# Point mutations in a minibinder against bacterial thermonuclease

The starting design was an 89-residue minibinder that lay against a bacterial thermonuclease mainly through its third and fourth helices. All structures and binding outcomes were computed with a model, and none was measured.

Target sequence: MRFRRTTWWNAGRWLALTALVGVLSTAASARAAAPCAMPRKPAGLHPVSVVRVVDGDTIVVHAADGRNQRVRLIGIDSPEVHASDKLRRDAQRSGRDAAAIQALGAKASEFTKKYLAGRQVELERDVTPADRYGRTLAYVWLGEELYNLVIVRDGYAGLLTLPPNVRYASVLAACHRTARESRRGLWALNE

Starting binder sequence: MSKRELAERLADALRRFIEDVKSGSPDAKESDREAKEAADRFKDKARGDGLLYFLAKTMAMVDPEAPILPTDENNAEALLRLLERRGYR

Modelled complex:
Amino acid sequence: MRFRRTTWWNAGRWLALTALVGVLSTAASARAAAPCAMPRKPAGLHPVSVVRVVDGDTIVVHAADGRNQRVRLIGIDSPEVHASDKLRRDAQRSGRDAAAIQALGAKASEFTKKYLAGRQVELERDVTPADRYGRTLAYVWLGEELYNLVIVRDGYAGLLTLPPNVRYASVLAACHRTARESRRGLWALNE
Amino acid sequence: MSKRELAERLADALRRFIEDVKSGSPDAKESDREAKEAADRFKDKARGDGLLYFLAKTMAMVDPEAPILPTDENNAEALLRLLERRGYR
Repeated sequence: MRFRRTTWWNAGRWLALTALVGVLSTAASARAAAPCAMPRKPAGLHPVSVVRVVDGDTIVVHAADGRNQRVRLIGIDSPEVHASDKLRRDAQRSGRDAAAIQALGAKASEFTKKYLAGRQVELERDVTPADRYGRTLAYVWLGEELYNLVIVRDGYAGLLTLPPNVRYASVLAACHRTARESRRGLWALNE
Repeated sequence: MSKRELAERLADALRRFIEDVKSGSPDAKESDREAKEAADRFKDKARGDGLLYFLAKTMAMVDPEAPILPTDENNAEALLRLLERRGYR
């Protein structure tokens, strides 16, 4: 169900409570969920080249200073493609668990490869510019598209919001709900 | 505890958190912590279900002392709905 109230009035569905809804719905109607809408790209970002996709939420770029940087996409989390030594040992004890996790990671990684591999992108920083592992934390822009939004909207990433890096948290949440409700990407998988 | 017992405790914690957030309850921060702790306990029982494991792990990674954001409610709803689709209450 979209938040559109179209046209030809559908009196029988909601109108029996118009007086009551009028009082309550002023707050509810004014609080309609934020849409999954592409934000405006900030000015002054600098291009970098994507030289490798590590997994759905991590890429390597060739920066203007001539160095390669590992970039972790802010606000999202995707299943891992590369099992850690700990996960591999755990999977040997518990059977097929590592393979199931890696299969989901492969789907998310393939999506990011289709969008970003070999492309020029622009990085936008938030408050905290790097994590404890030395990865650059950034939003990734492909032209006017915020890739952090695209991967969530199409259902290949979940939300991982870590303050103070919250610039796009609200729109990412809206896009995540849309992807789940539309059964996109990983949300379409059978159980 | 069994996978089912942990899943049902997680579902209950998620329902409390979602309700506390929607109602503006002062208890929302405590139910947020409880849901994240329950997700952390449950996730290792879900390793055979890649998506369920992924959602529980992601919730458990969020600092339970951080302010509640719209993404926390969204994550809780996603995990609760997936638990229900898997046949947990």

Binder helix 3, from Leu51 to Met61, ran across the target's Asp77–Pro79 loop and also touched Ile101, Gly158, Leu160 and Trp187. The loop before it reached target Asp90 and Asp97, and the loop after it met Thr161, Pro163 and Val166. Helix 4 lay against target Leu159 and the helix spanning Ala169 to Arg180. Each round tested one binder mutation against the parent sequence, meaning the best design up to that point.

## 1. Lys57Tyr

Lys57Tyr left the binder's predicted hold on the target far looser than that of the parent sequence. Lys57, in helix 3, had formed a salt bridge with target Asp77, which neutral tyrosine cannot do. The variant could not be placed reliably, so lost charge pairing was only a likely cause.

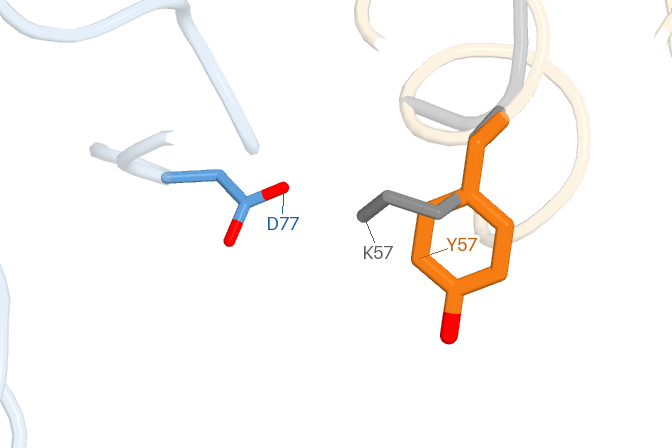
Lys57Tyr beside target Asp77, with the old side chain in gray, the new one in orange and target residues in blue. In every panel, a dashed line is a polar contact in that particular model; the text counts only contacts that most of the models share.

## 2. Lys57Phe

The Lys57Phe form was predicted to grip the target much less tightly. Its position on the target was also uncertain. Both aromatic replacements removed the positive charge facing target Asp77, suggesting that a bulky neutral ring suited this acidic spot poorly, with or without a hydroxyl group.

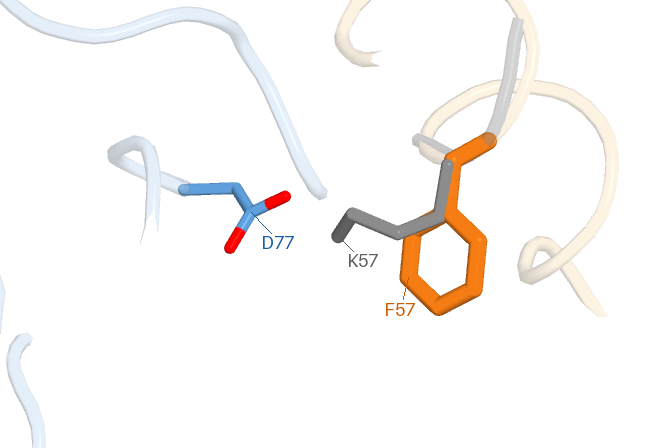
Lys57Phe overlaid on the earlier design's pose, near target Asp77.

## 3. Leu51Val

The Leu51Val variant was set against the parent sequence, and its predicted binding was inferior. Leu51, near the start of helix 3, had rested against target Trp187. No dependable arrangement emerged for the variant. Valine is also hydrophobic, but it is shorter and less favorable in helices, and either difference may have mattered.

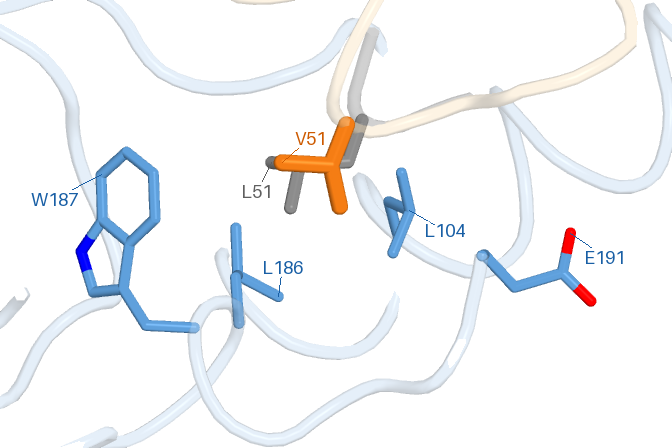
Leu51Val with target Leu104, Leu186, Trp187 and Glu191.

## 4. Met61Lys

With Met61Lys, predicted binding came out much stronger than for the parent sequence. Methionine, in helix 3, had touched only target Leu160. Lysine kept that contact and added packing and a salt bridge with target Asp77. Binder Lys57 meanwhile switched from Asp77 to target Glu80, while binder Asn74 lost its packing against His176. Giving each of the two acidic residues its own lysine probably explained the gain. The mutation was carried forward.

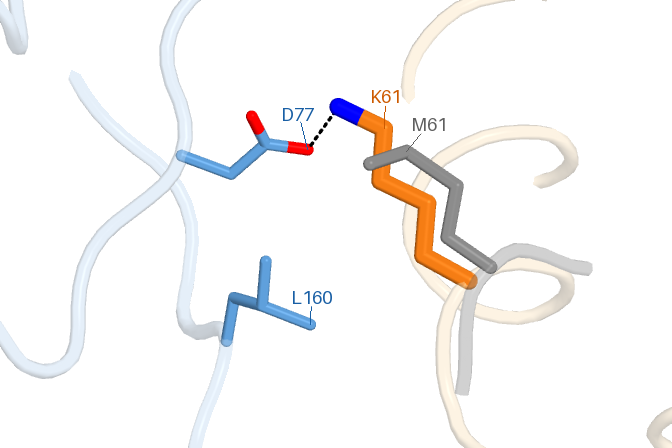
Met61Lys with target Asp77 and Leu160.

## 5. Gly50Ala

Gly50Ala left the modelled hold on the target far looser. Binder Gly50, in helix 3, had only grazed target Ala100 and Leu104. The alanine variant had no well-defined binding mode. The helix may have passed too close to the target here to admit even a methyl group.

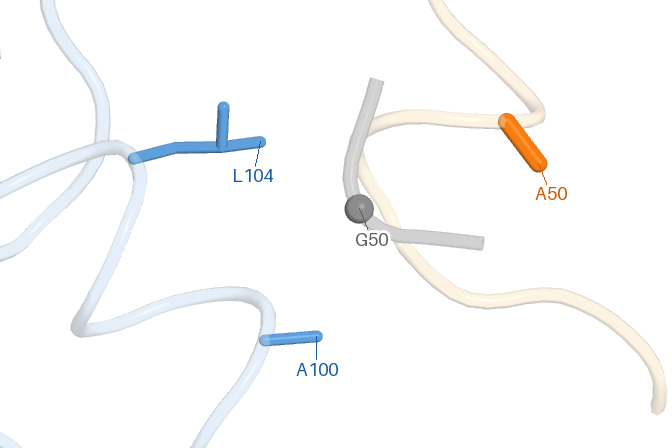
Gly50Ala overlaid on the earlier design's pose, near target Ala100 and Leu104.

## 6. Asp12Ser

The Asp12Ser form was predicted to grip the target about as tightly as the parent sequence. Neither residue at this helix 1 position made lasting contact with the target, consistent with the charge being dispensable there. The parent sequence was retained.

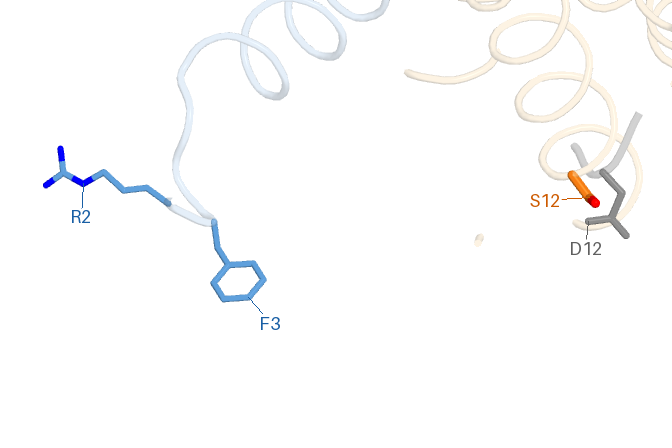
Asp12Ser with target Arg2 and Phe3.

## 7. Tyr53Ala

Against the parent sequence, the Tyr53Ala variant showed far inferior predicted binding. Tyr53, in helix 3, had lain against target Ile101, and the model could not settle on a placement without it. Cutting the side chain back to a methyl group probably removed a needed hydrophobic contact.

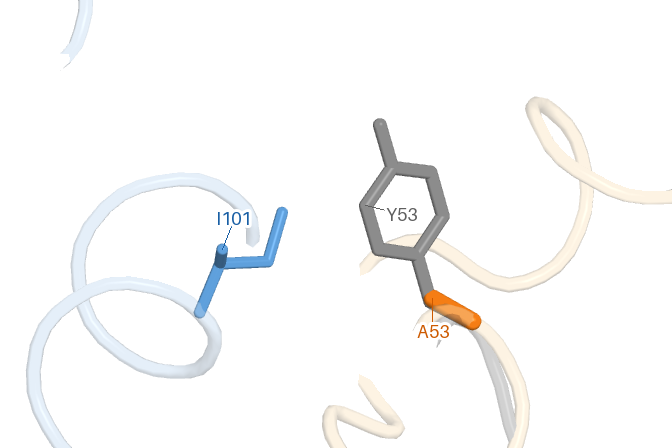
Tyr53Ala overlaid on the earlier design's pose, near target Ile101.

## 8. Phe54Glu

With Phe54Glu, computed binding came out much weaker. The Phe54 ring in helix 3 had nestled against target Asp77, Ser78, Pro79 and Gly158. The variant's docking was uncertain, but glutamate would be expected both to lose that broad packing surface and to bring a negative charge close to Asp77.

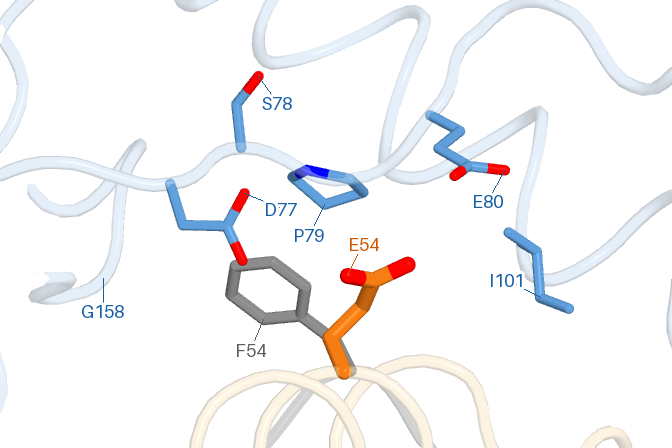
Phe54Glu overlaid on the earlier design's pose, with target Asp77 to Glu80, Ile101 and Gly158.

## 9. Lys61Gln

Lys61Gln left the predicted hold far looser than that of the parent sequence. Glutamine still touched target Leu160 but offered Asp77 a hydrogen bond in place of a salt bridge. Binder Lys57 also lost its bridge to target Glu80, and Thr58 stopped packing against Asp77. Since methionine and glutamine both fared much worse than lysine, positive charge appeared to be what mattered at position 61.

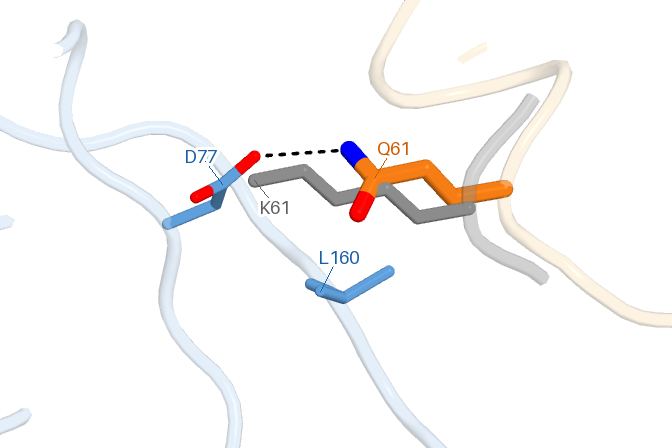
Lys61Gln with target Asp77 and Leu160.

## 10. Leu51His

The Leu51His form was expected to grip the target far less tightly. In the parent sequence, Leu51 touched target Trp187 and Asn190, whereas histidine touched only Trp187. That small change did not fully explain so large a drop. Together with the valine result, it suggested that the site preferred both the shape and the nonpolar character of leucine.

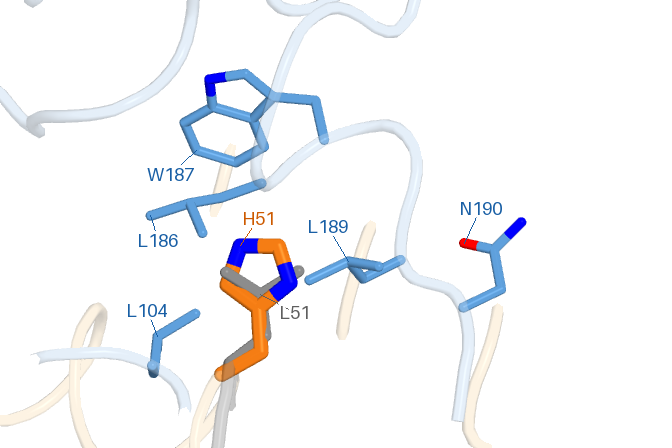
Leu51His with target Leu104, Leu186, Trp187, Leu189 and Asn190.

## 11. Thr58Asp

The Thr58Asp variant was found to be inferior to the parent sequence in predicted binding. Threonine, in helix 3, had hydrogen-bonded to target Asp77, whereas aspartate pressed a second negative charge against it. Binder Lys57 moved from Glu80 back to Asp77, and Tyr53 and Phe54 lost their contacts with target Ile101 and Gly158, respectively. Repulsion probably unsettled this stretch of helix.

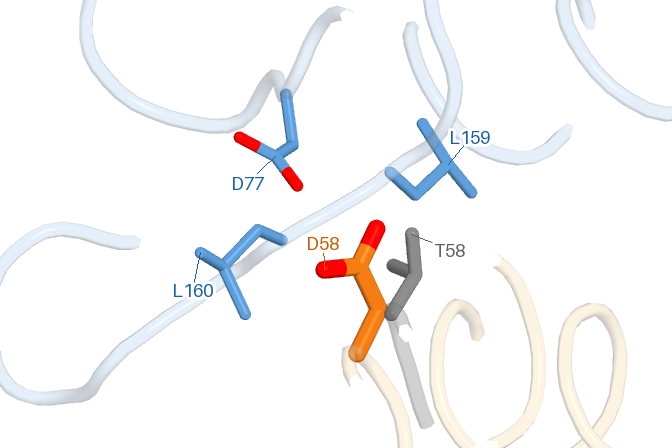
Thr58Asp with target Asp77, Leu159 and Leu160.

## 12. Arg81Asp

With Arg81Asp, modelled binding came out stronger than for the parent sequence. Arg81, in helix 4, had placed a positive charge near target Arg180, and aspartate formed a salt bridge with that same residue. Turning repulsion into attraction was the likely source of the gain. The mutation joined Met61Lys in the parent sequence.

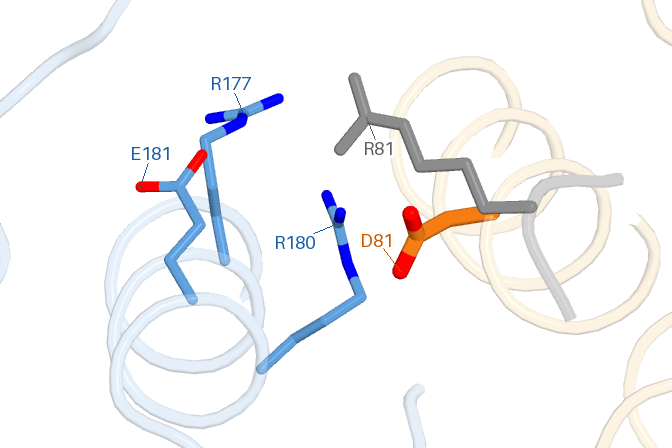
Arg81Asp with target Arg177, Arg180 and Glu181.

## 13. Val62Phe

Val62Phe loosened the predicted hold on the target. Valine, in the loop after helix 3, had brushed target Leu160, and the larger phenylalanine found no stable partner. Binder Thr58 also lost its hydrogen bond and packing with target Asp77, suggesting that the added bulk disturbed the neighboring contacts.

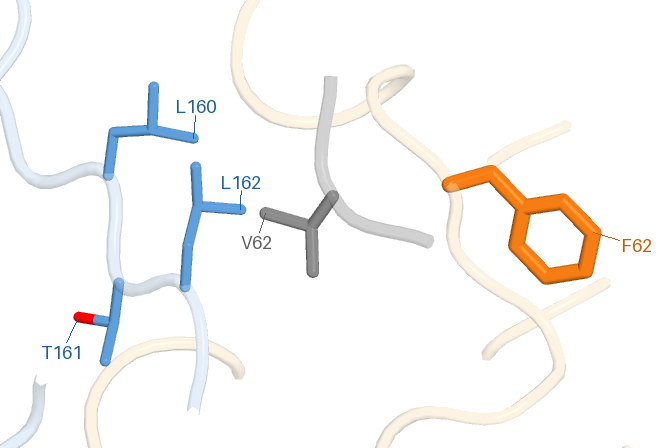
Val62Phe with target Leu160, Thr161 and Leu162.

## 14. Phe54His

The Phe54His form was predicted to grip less tightly than the parent sequence. Histidine stayed against target Asp77, Ser78 and Pro79 and hydrogen-bonded to the Asp77 backbone, but no longer reached Gly158. Binder Gly50 and Arg86 gained contacts with target Glu191, while binder Asp49 came unfavorably close to it. The penalty was milder than with glutamate, suggesting that a ring helped and that a larger, nonpolar one fitted better.

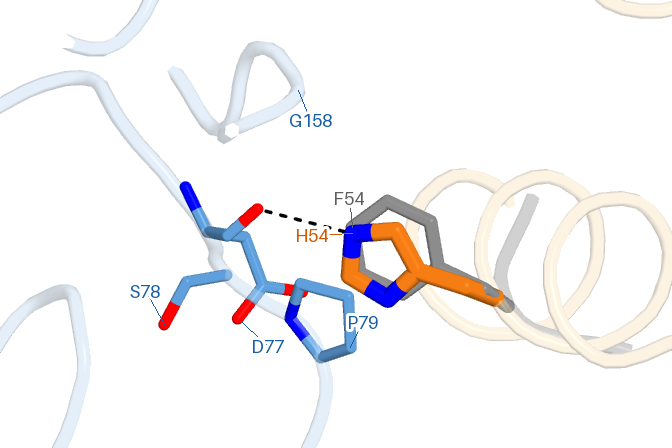
Phe54His with target Asp77, Ser78, Pro79 and Gly158.

## 15. Asn75Ser

Set against the parent sequence, the Asn75Ser variant was essentially indistinguishable in predicted binding. Asn75, in helix 4, had hydrogen-bonded to the backbone of target Leu159, which the shorter serine only skimmed. Binder Asn74 gained a hydrogen bond to the target's Ala173 backbone, and Asp81 packed against Arg180. Either these gains compensated or the lost bond had contributed little. Asparagine was kept.

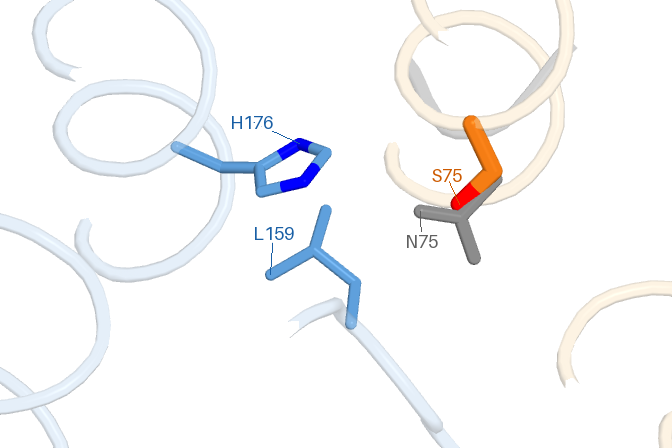
Asn75Ser with target Leu159 and His176.

## 16. Arg85Leu

With Arg85Leu, computed binding came out about equal to that of the parent sequence. Arg85, in helix 4, had sat near the like charge of target Arg183, and leucine made no persistent target contact. Binder Asn74 gained hydrogen bonds to target Ala173 and Arg177, and Glu77 bridged to Arg180. The contacts did not explain why these changes brought no benefit. Arginine was kept.

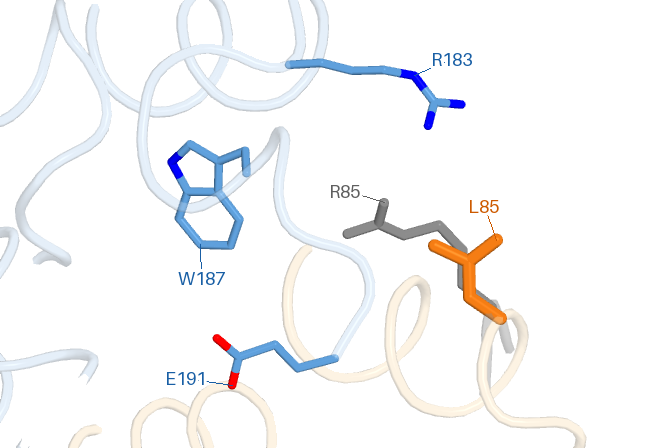
Arg85Leu with target Arg183, Trp187 and Glu191.

## 17. Asn74Glu

Asn74Glu tightened the predicted hold relative to the parent sequence. Asparagine, in helix 4, had touched target Leu159 and Ala173 and hydrogen-bonded to His176. Glutamate preserved these contacts and added salt bridges to Arg177 and Arg180, packing against His176 and Arg177, and a hydrogen bond to the Arg177 backbone. Elsewhere, binder Pro70, Thr71 and Glu77 gained contacts with target Ser170, Ala173 and Arg180, respectively, while Ala78 left Arg180. The longer, acidic side chain probably suited this basic surface, and the mutation was kept.

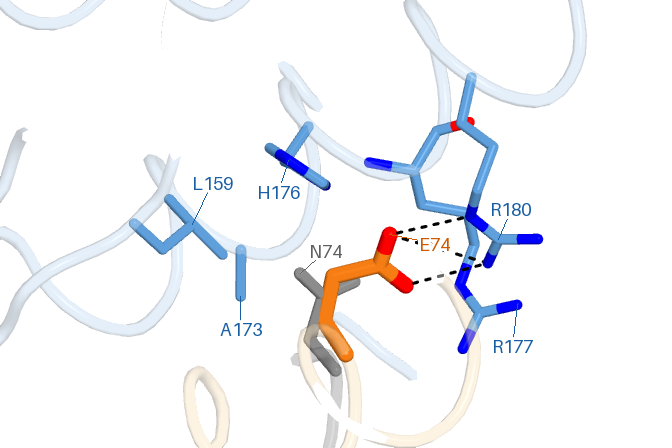
Asn74Glu with target Leu159, Ala173, His176, Arg177 and Arg180.

## Final design and target preferences

The best design carried Met61Lys+Asn74Glu+Arg81Asp. It was predicted to bind far better than the starting design, and its interface was modelled with confidence.

Final binder sequence: MSKRELAERLADALRRFIEDVKSGSPDAKESDREAKEAADRFKDKARGDGLLYFLAKTMAKVDPEAPILPTDEENAEALLDLLERRGYR

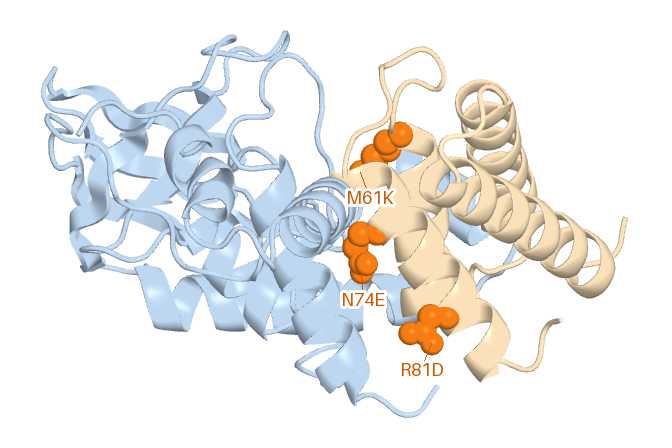
The final complex, with the target in pale blue, the binder in pale orange and the side chains that differ from the start as orange spheres.

The predictions favored matching two oppositely charged patches on the target. Its acidic Asp77 and Glu80 were best met by lysines at binder positions 61 and 57, with Thr58 hydrogen-bonding to Asp77. Its basic Arg177 and Arg180 were best met by Glu74 and Asp81, alongside the untested Glu77.

Around these charges, the predictions favored closely fitted packing on helix 3: leucine at 51 near target Leu186 and Trp187, tyrosine at 53 against Ile101, and phenylalanine at 54 over the Asp77–Pro79 loop. They disfavored acidic residues at binder positions 54 and 58, neutral replacements for either lysine, shorter or more polar side chains at the packing positions, and added bulk at Gly50 or Val62. The substitutions tried at positions 12, 75 and 85 made little predicted difference.